Antibody substitutions against ribosomal protein bL21

A lysine on a strand of the target offers an antibody three things at once: a positive charge, a long hydrocarbon stem and backbone groups free to form hydrogen bonds. It belongs to large ribosomal subunit protein bL21, from candidate-phyla bacteria.

Target sequence: MSKYAIIETGGKQYRVEEGQPVITERLPDSQAGSKVAFDRVLVIGAEGKTKIGQPYVKGAKVSGTVAAEFKGEKIKVFKYKRKTRQARRRGHRQIYTKTLIQEIRG

Starting antibody Fv: VH: EVQLVQSGAEVKKPGASVKVSCKASGYTFTSYFIHWVRQAPGQGLEWIGGIFADSGKAIYRRKFQGRVTMTADTSTSTVYMELSSLRSEDTAVYYCARTGKKGIWYWGQGTLVTVSS VL: DVQVTQSPSSLSASVGDRVTITCRSSQSLNFRDIVDFLSWYLHKPGKAPQLLIYEASKRASGVPDRFSGSGSGTDFTLTISSLQPEDFATYYCMQDKYLPLTFGQGTKVEIK

Co-folded model of the target and the binder:
């Protein structure tokens, strides 16, 4: 089995594997083709060996290349204007980043 | 072991096109982005573009947009770069390359393309 | 596009000299205070570039410890502490944080 890690970014945890994509919430300062890295690595596992961080595995990094940035489905954002008693609906689309994981170091 | 094997040298006239192949082995072809880089005689290295092998989506340096096309064939684990409307300044060694761990890159052996009248 | 500019374009040196080459990037190559995506390569005619330094300061496997990299953000330095006969070559910095990948124009190190 491929080496895997559990990373934390944006307050959420993601399981990643070398050679596989991961979809996260938008990563700042990244665009398609950009290289990105994650240093908040909670777990690294490979072939029955597991490193567990306290809370992060020291010296661990996960890197990859951004494949795409895309918007998810629209969700309704309900807002109420207090003085006019009007309900206002506004579409919101969460932006996601697809990253192709290339190396789990640790 | 990771290997990138390119097609052989080409001699072309100005205005013609060239298509260079890069056959990959030793890894999961669809898991990596393949770069194309060239080096003209006496010049530095220049990135041309690259392609995601799984989707076939390509990204080209602006200077080459409109003249370059990159494709991927997953059944043969091969990427192609085609450069059209060749000029003498396109004479160069063309490399395909893939990233590895710890900053290492796996390079093809290079393909000399000579453009002369 | 991110421009990387090397200085000097060439230099003459003797075996044993300390050599310093700089690379300046038009945009920060630092990613979220985790890593700097800047590499240094040695290049000799007819050969593929040889990696010396990755992530600004990390020596690649098999590279002698006379090679060191430093800097962060936009300013980076390659230092050769004691130049050896095999070190006469052209050196390039390369950024791989953004596409297009961009290389410095090169620094040719020649024997004096």
């Amino acid at each position: 089995m491929s080496k895997y890690a559990i990373i934390e970014t944006g307050g959420k945890q993601y399981r990643v594997e070398e050679g596989q994509p991961v979809i996260t919430e938008r990563l700042p300062d990244s665009q398609a083709g950009s290289k990105v890295a994650f240093d908040r690595v909670l777990v690294i596992g490979a072939e029955g060996k597991t490193k567990i961080g306290q809370p992060y595995v020291k010296g661990a990094k996960v890197s990859g290349t951004v494949a795409a940035e895309f918007k998810g489905e629209k969700i309704k954002v309900f807002k109420y204007k207090r003085k006019t008693r009007q309900a206002r609906r506004r579409g919101h689309r969460q932006i996601y980043t697809k990253t192709l994981i290339q190396e789990i170091r640790g | 072991e990771v290997q990138l094997v390119q097609s052989g040298a080409e001699v072309k006239k100005p205005g013609a096109s060239v298509k260079v192949s890069c056959k990959a082995s030793g890894y999961t072809f669809t898991s990596y982005f393949i770069h194309w880089v060239r080096q003209a005689p006496g010049q530095g290295l220049e990135w041309i573009g690259g392609i995601f092998a799984d989707s076939g989506k390509a990204i080209y340096r602006r200077k080459f947009q409109g003249r370059v096309t990159m494709t991927a064939d997953t059944s043969t684990s091969t990427v192609y770069m085609e450069l059209s409307s060749l000029r003498s300044e396109d004479t160069a060694v063309y490399y395909c390359a893939r990233t590895g761990k710890k900053g290492i890159w796996y390079w093809g052996q290079g393909t000399l393309v000579t453009v002369s009248s | 596009d991110v421009q990387v500019t090397q200085s000097p374009s060439s230099l003459s040196a003797s075996v044993g000299d300390r050599v310093t080459i700089t690379c300046r990037s038009s945009q920060s190559l630092n990613f979220r205070d985790i890593v700097d995506f800047l590499s240094w390569y040695l290049h000799k005619p007819g050969k593929a570039p040889q990696l010396l330094i990755y992530e600004a300061s990390k020596r690649a496997s098999g590279v002698p410890d006379r090679f060191s990299g430093s800097g962060s953000g936009t300013d980076f330095t390659l230092t050769i502490s004691s130049l050896q006969p095999e070190d006469f070559a052209t050196y390039y910095c390369m950024q791989d944080k953004y596409l297009p990948l961009t290389f410095g124009q090169g620094t040719k190190v020649e024997i004096k």

The structures and effects on binding all come from a prediction model, so they are presumably sensible estimates, but none is measured. Heavy- and light-chain residues carry the prefixes H: and L:, target residues have no prefix, and numbering is sequential along each chain.

At the start, that lysine, K35, meets L:F37, L:D96 and L:K97, while the heavy chain reaches E18, G19, A67, Q102 and E103. Each design makes one substitution in the current lead, initially the starting Fv, and is compared with it.

Q: What does L:K58R, in CDR-L2, do?

A: It comes out ahead in the prediction and becomes the current lead. The lysine sits near the like-charged K61, and the arginine sits near both K61 and R105. Such neighbours would ordinarily repel it, so the contacts do not explain the gain.

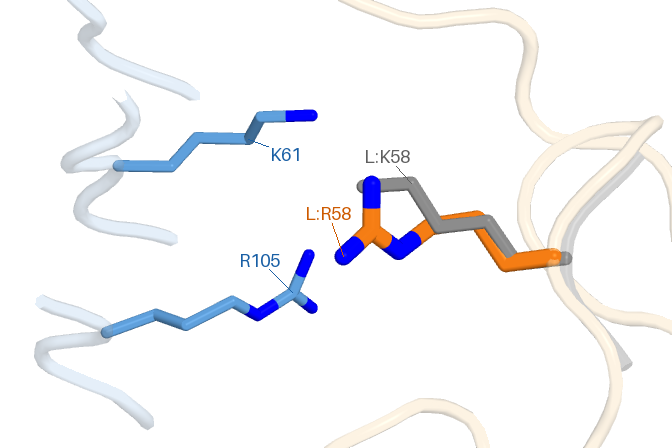
L:K58R beside K61 and R105, with the old side chain in gray, the new one in orange and target residues in blue. Each close-up shows one of several predicted models, with close polar atoms joined by dashes; the description keeps to bonds found in a majority of the models.

Q: How does H:I59R fare in CDR-H2?

A: The predicted effect is negative, and isoleucine stays. It only brushes A32 and G33, but with arginine the antibody cannot be placed reliably on the target. A long, charged side chain may be hard to fit against this loop.

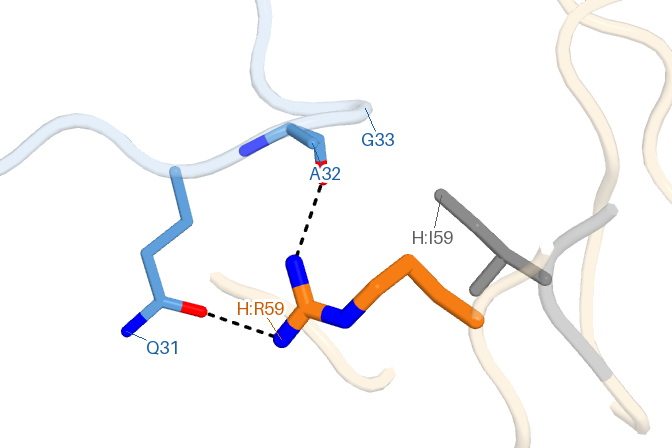
H:I59R with Q31, A32 and G33.

Q: What follows from L:I34Y in CDR-L1?

A: This design is expected to be a weaker binder and is set aside. Isoleucine nestles against A37, F38, D39 and K61, whereas the tyrosine design has no trustworthy binding arrangement. The ring is plausibly too bulky for that space.

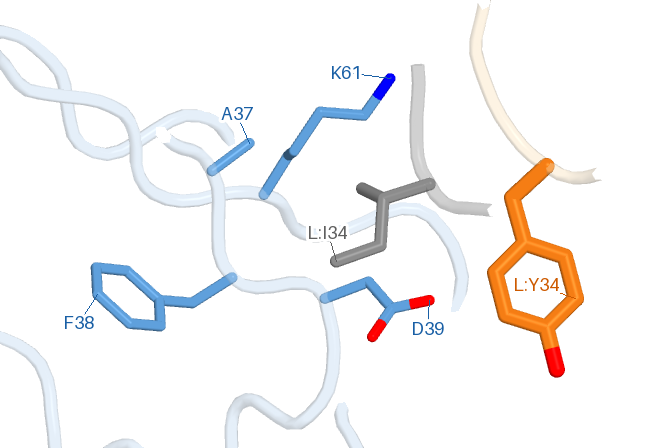
L:I34Y laid onto the earlier design's pose, with A37, F38, D39 and K61.

Q: H:F33V shrinks a side chain in CDR-H1. What is the result?

A: It is expected to enhance affinity and is carried forward. Phenylalanine only grazes Q102, and valine lightly touches T65 and Q102. The ring may take up room without contributing much, though contacts this faint leave the cause uncertain.

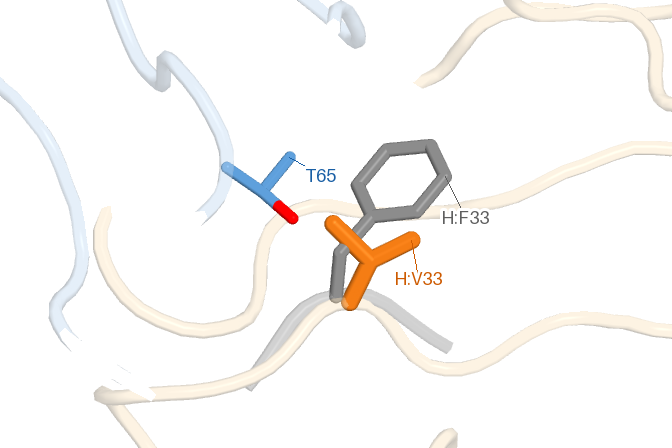
H:F33V with T65.

Q: What about the neighbouring substitution H:Y32F?

A: It comes out behind in the prediction, so tyrosine remains. Both rings rest against Q102. The lost hydroxyl suggests that some polarity is useful here, but no specific contact accounts for the difference.

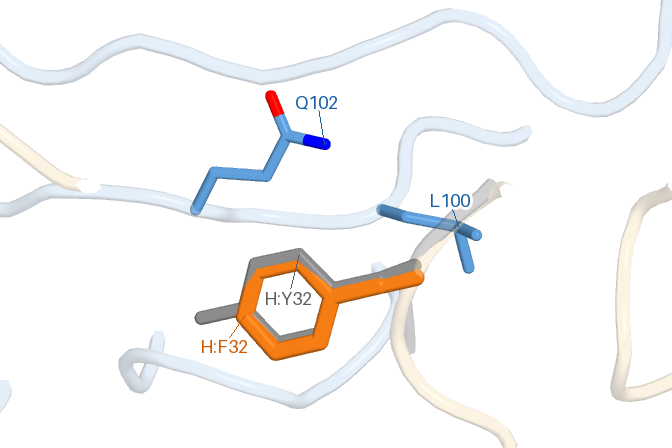
H:Y32F with L100 and Q102.

Q: In CDR-L3, how does L:Y98R compare?

A: The predicted effect is positive, and arginine joins the current lead. Tyrosine skims Q31, G33 and S34, while arginine skims D29, Q31 and S34. Elsewhere, H:I59 now settles against A32. Bringing a positive charge toward the acidic D29 is a likely benefit.

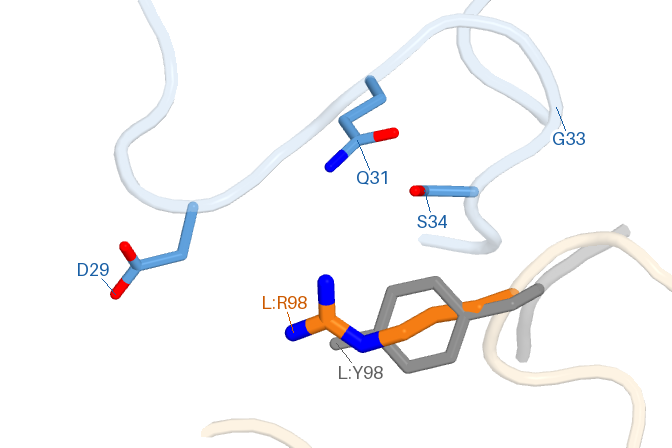
L:Y98R with D29, Q31, G33 and S34.

Q: What happens with L:D96I in the same loop?

A: It is expected to reduce affinity and is not kept. Aspartate forms a salt bridge with K35. With isoleucine, the antibody sits differently, and the residue instead has a backbone hydrogen bond to the target's K98. Losing the charge pair probably removes an anchor.

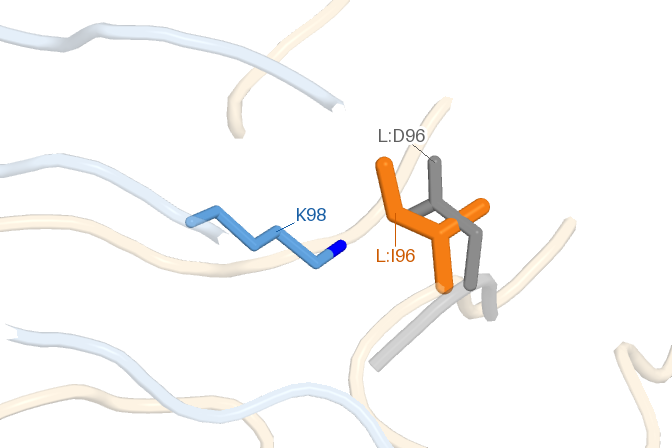
L:D96I with target K98, the old binder laid onto the new pose.

Q: L:L99M exchanges one hydrophobic CDR-L3 side chain for another. How does it fare?

A: This design is expected to be a stronger binder and takes over as the current lead. Both residues lie against G33, but methionine adds a hydrogen bond between its backbone and that of the glycine, while L:R58 loses its packing with R105. The unbranched side chain may let the two backbones approach more closely.

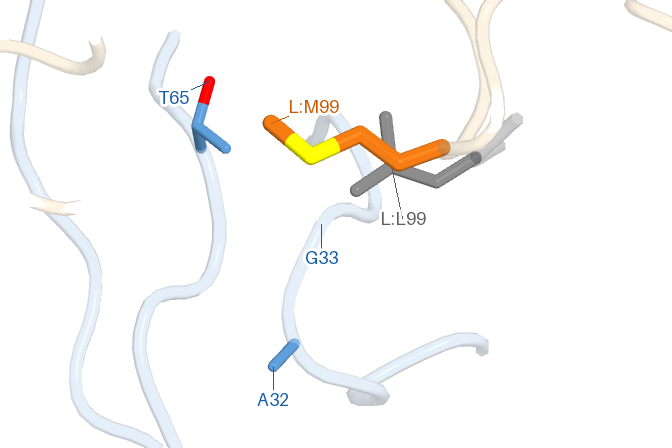
L:L99M with A32, G33 and T65.

Q: And methionine two positions earlier, as L:K97M?

A: It comes out far behind in the prediction, and lysine stays. The lysine's backbone hydrogen-bonds to that of K35, whereas methionine only grazes P21 in a different binding arrangement. Methionine could in principle make the same backbone bond, so the side chain presumably matters too, perhaps through its charge.

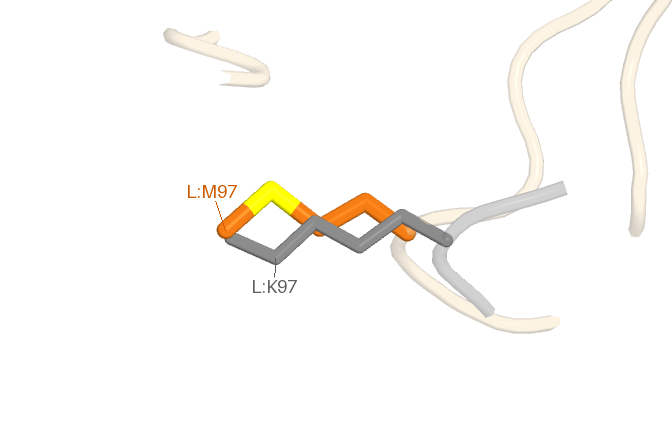
L:K97M, with the old binder laid onto the new pose.

Q: What is the effect of L:F31Q in CDR-L1?

A: The predicted effect is about neutral, and the current lead keeps phenylalanine. The ring covers V36 and A37. Glutamine still touches V36 and hydrogen-bonds to the backbone of K35 and A37. Meanwhile, L:R32 gains a hydrogen bond to the A37 backbone, and L:E55 is no longer close to the like-charged E103. The new polar bonds may simply offset lost packing and the cost of shedding water.

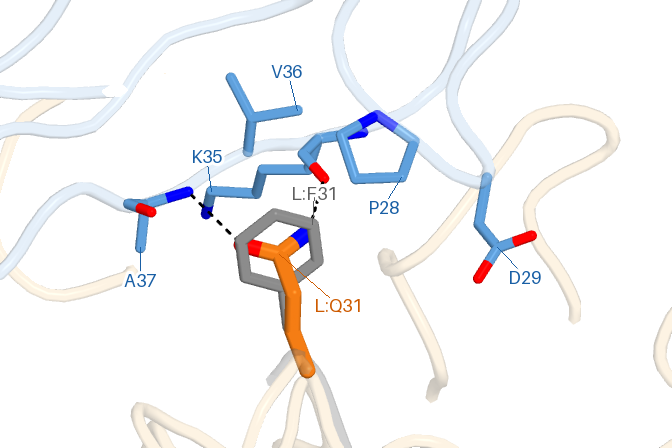
L:F31Q with P28, D29, K35, V36 and A37.

Q: Further along CDR-L1, what does L:F37L do?

A: It is expected to reduce affinity sharply and is dropped. Phenylalanine presses against K35, but leucine only brushes I23 as the antibody shifts. The contact of H:Y32 with G19 and the hydrogen bond from H:T99 to Q102 disappear, as does the proximity of L:E55 to E103. A broad, flat ring against the lysine seems to help position both chains.

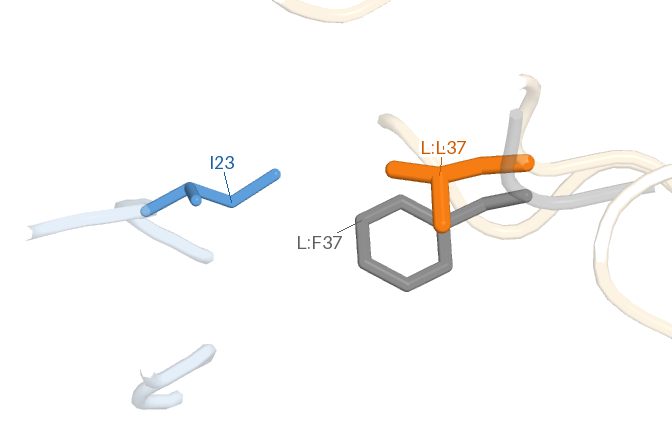
L:F37L with I23, the old binder laid onto the new pose.

Q: L:D96Q puts a polar amide in CDR-L3. How does it compare?

A: This design is expected to be a weaker binder, so aspartate remains. As with isoleucine, the K35 salt bridge gives way to a backbone hydrogen bond with the target's K98 in another binding arrangement. Since hydrophobic and polar replacements behave alike, the negative charge is probably what counts.

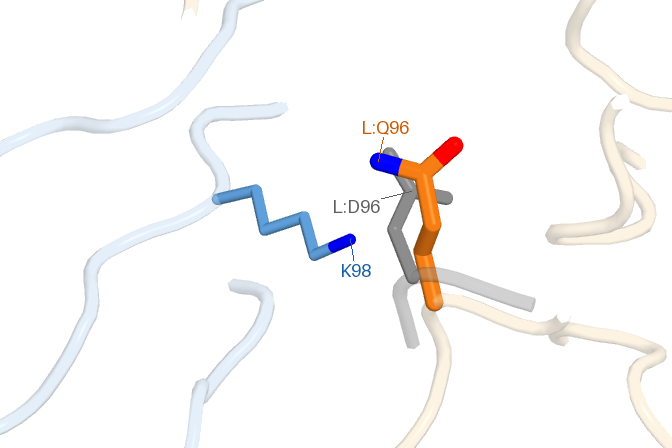
L:D96Q with target K98, the old binder laid onto the new pose.

Q: What comes of L:R32L in CDR-L1?

A: It comes out ahead in the prediction and is adopted. In the preceding lead, arginine scarcely reaches P28. Leucine packs against it, and L:F31 gains contact with D29. A compact hydrophobic side chain is likely a better match for the nonpolar proline ring.

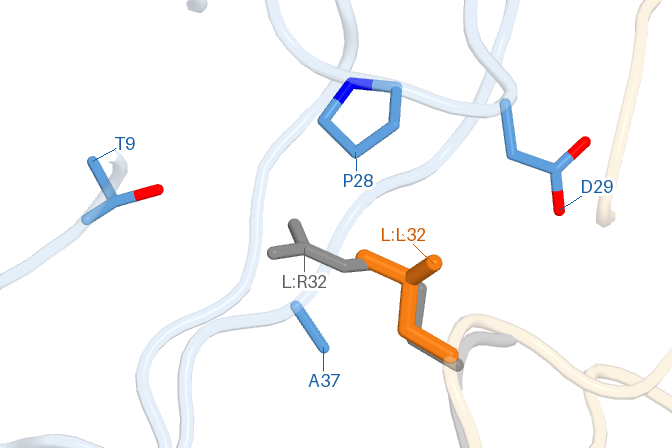
L:R32L with T9, P28, D29 and A37.

Q: How does the antibody respond to L:E55Y in CDR-L2?

A: The predicted effect is negative, and glutamate is retained. It forms salt bridges with K61 and R105, whereas tyrosine lies against F70 with the antibody placed differently. The aromatic contact apparently cannot make up for the lost charge pairing.

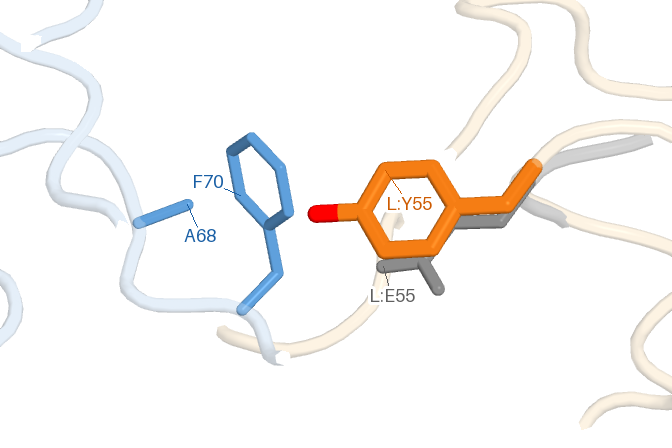
L:E55Y with A68 and F70, the old binder laid onto the new pose.

Q: What does H:Y32H do in CDR-H1?

A: It comes out about level in the prediction, leaving the current lead unchanged. Tyrosine here rests against G19 and Q102, while histidine only skims L100, and H:F52 loses its packing with L100. The thinner contacts do not explain the tie. Histidine does share with tyrosine a polar group that phenylalanine lacks, which may be what this position prefers.

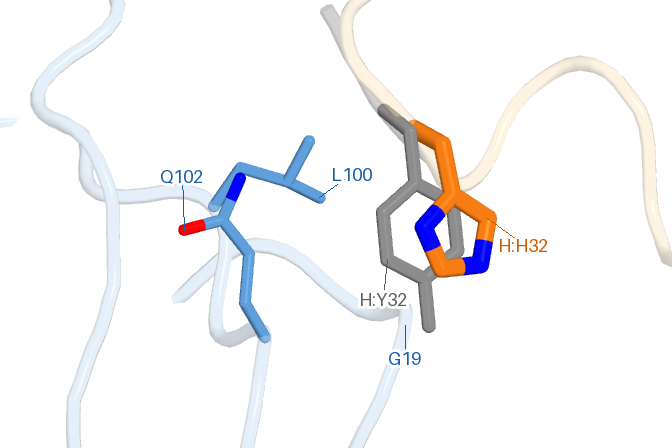
H:Y32H with G19, L100 and Q102.

The best design overall combines H:F33V, L:R32L, L:K58R, L:Y98R and L:L99M. It comes out far ahead of the start in the prediction, and its interface is modelled with confidence.

Final antibody Fv: VH: EVQLVQSGAEVKKPGASVKVSCKASGYTFTSYVIHWVRQAPGQGLEWIGGIFADSGKAIYRRKFQGRVTMTADTSTSTVYMELSSLRSEDTAVYYCARTGKKGIWYWGQGTLVTVSS VL: DVQVTQSPSSLSASVGDRVTITCRSSQSLNFLDIVDFLSWYLHKPGKAPQLLIYEASRRASGVPDRFSGSGSGTDFTLTISSLQPEDFATYYCMQDKRMPLTFGQGTKVEIK

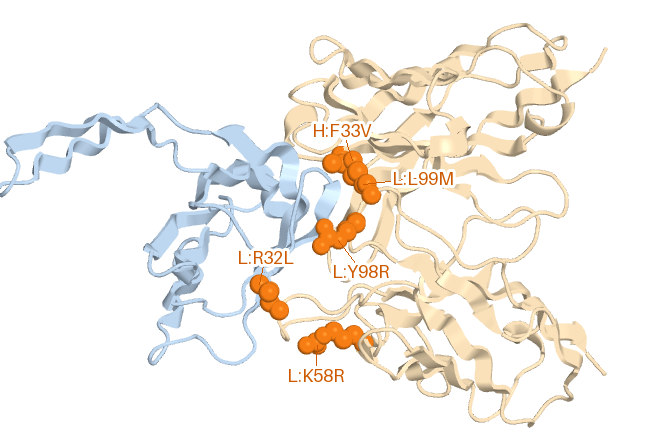
The whole final complex, with the target in pale blue, the binder in pale orange and side chains that differ from the start as orange spheres.

The predictions favor a binder that holds K35 in three ways: an acid at L:96, an aromatic ring at L:37 and a backbone hydrogen bond from lysine at L:97. They also favor complementary charges nearby, with glutamate at L:55 facing K61 and R105, and basic residues at L:97 and L:98, both of which form salt bridges with D29 in the final model. Arginine is preferred to lysine at L:58, for no evident reason.

The favored hydrophobic side chains are moderate in size: leucine at L:32 on P28, isoleucine at L:34 by A37 and F38, methionine at L:99 on G33, and valine at H:33. L:31 accepts phenylalanine or glutamine, and H:32 tyrosine or histidine. The heavy chain completes the modelled interface through positions not varied here, including H:F52 against T65, V66, A67 and L100, and salt bridges from H:D54 to K98 and from H:K101 to E18.

The predictions argue against tyrosine at L:34, arginine at H:59, phenylalanine at H:32 and removing the acid at L:55 or L:96, and most strongly against giving up the ring of L:F37 or the lysine at L:97.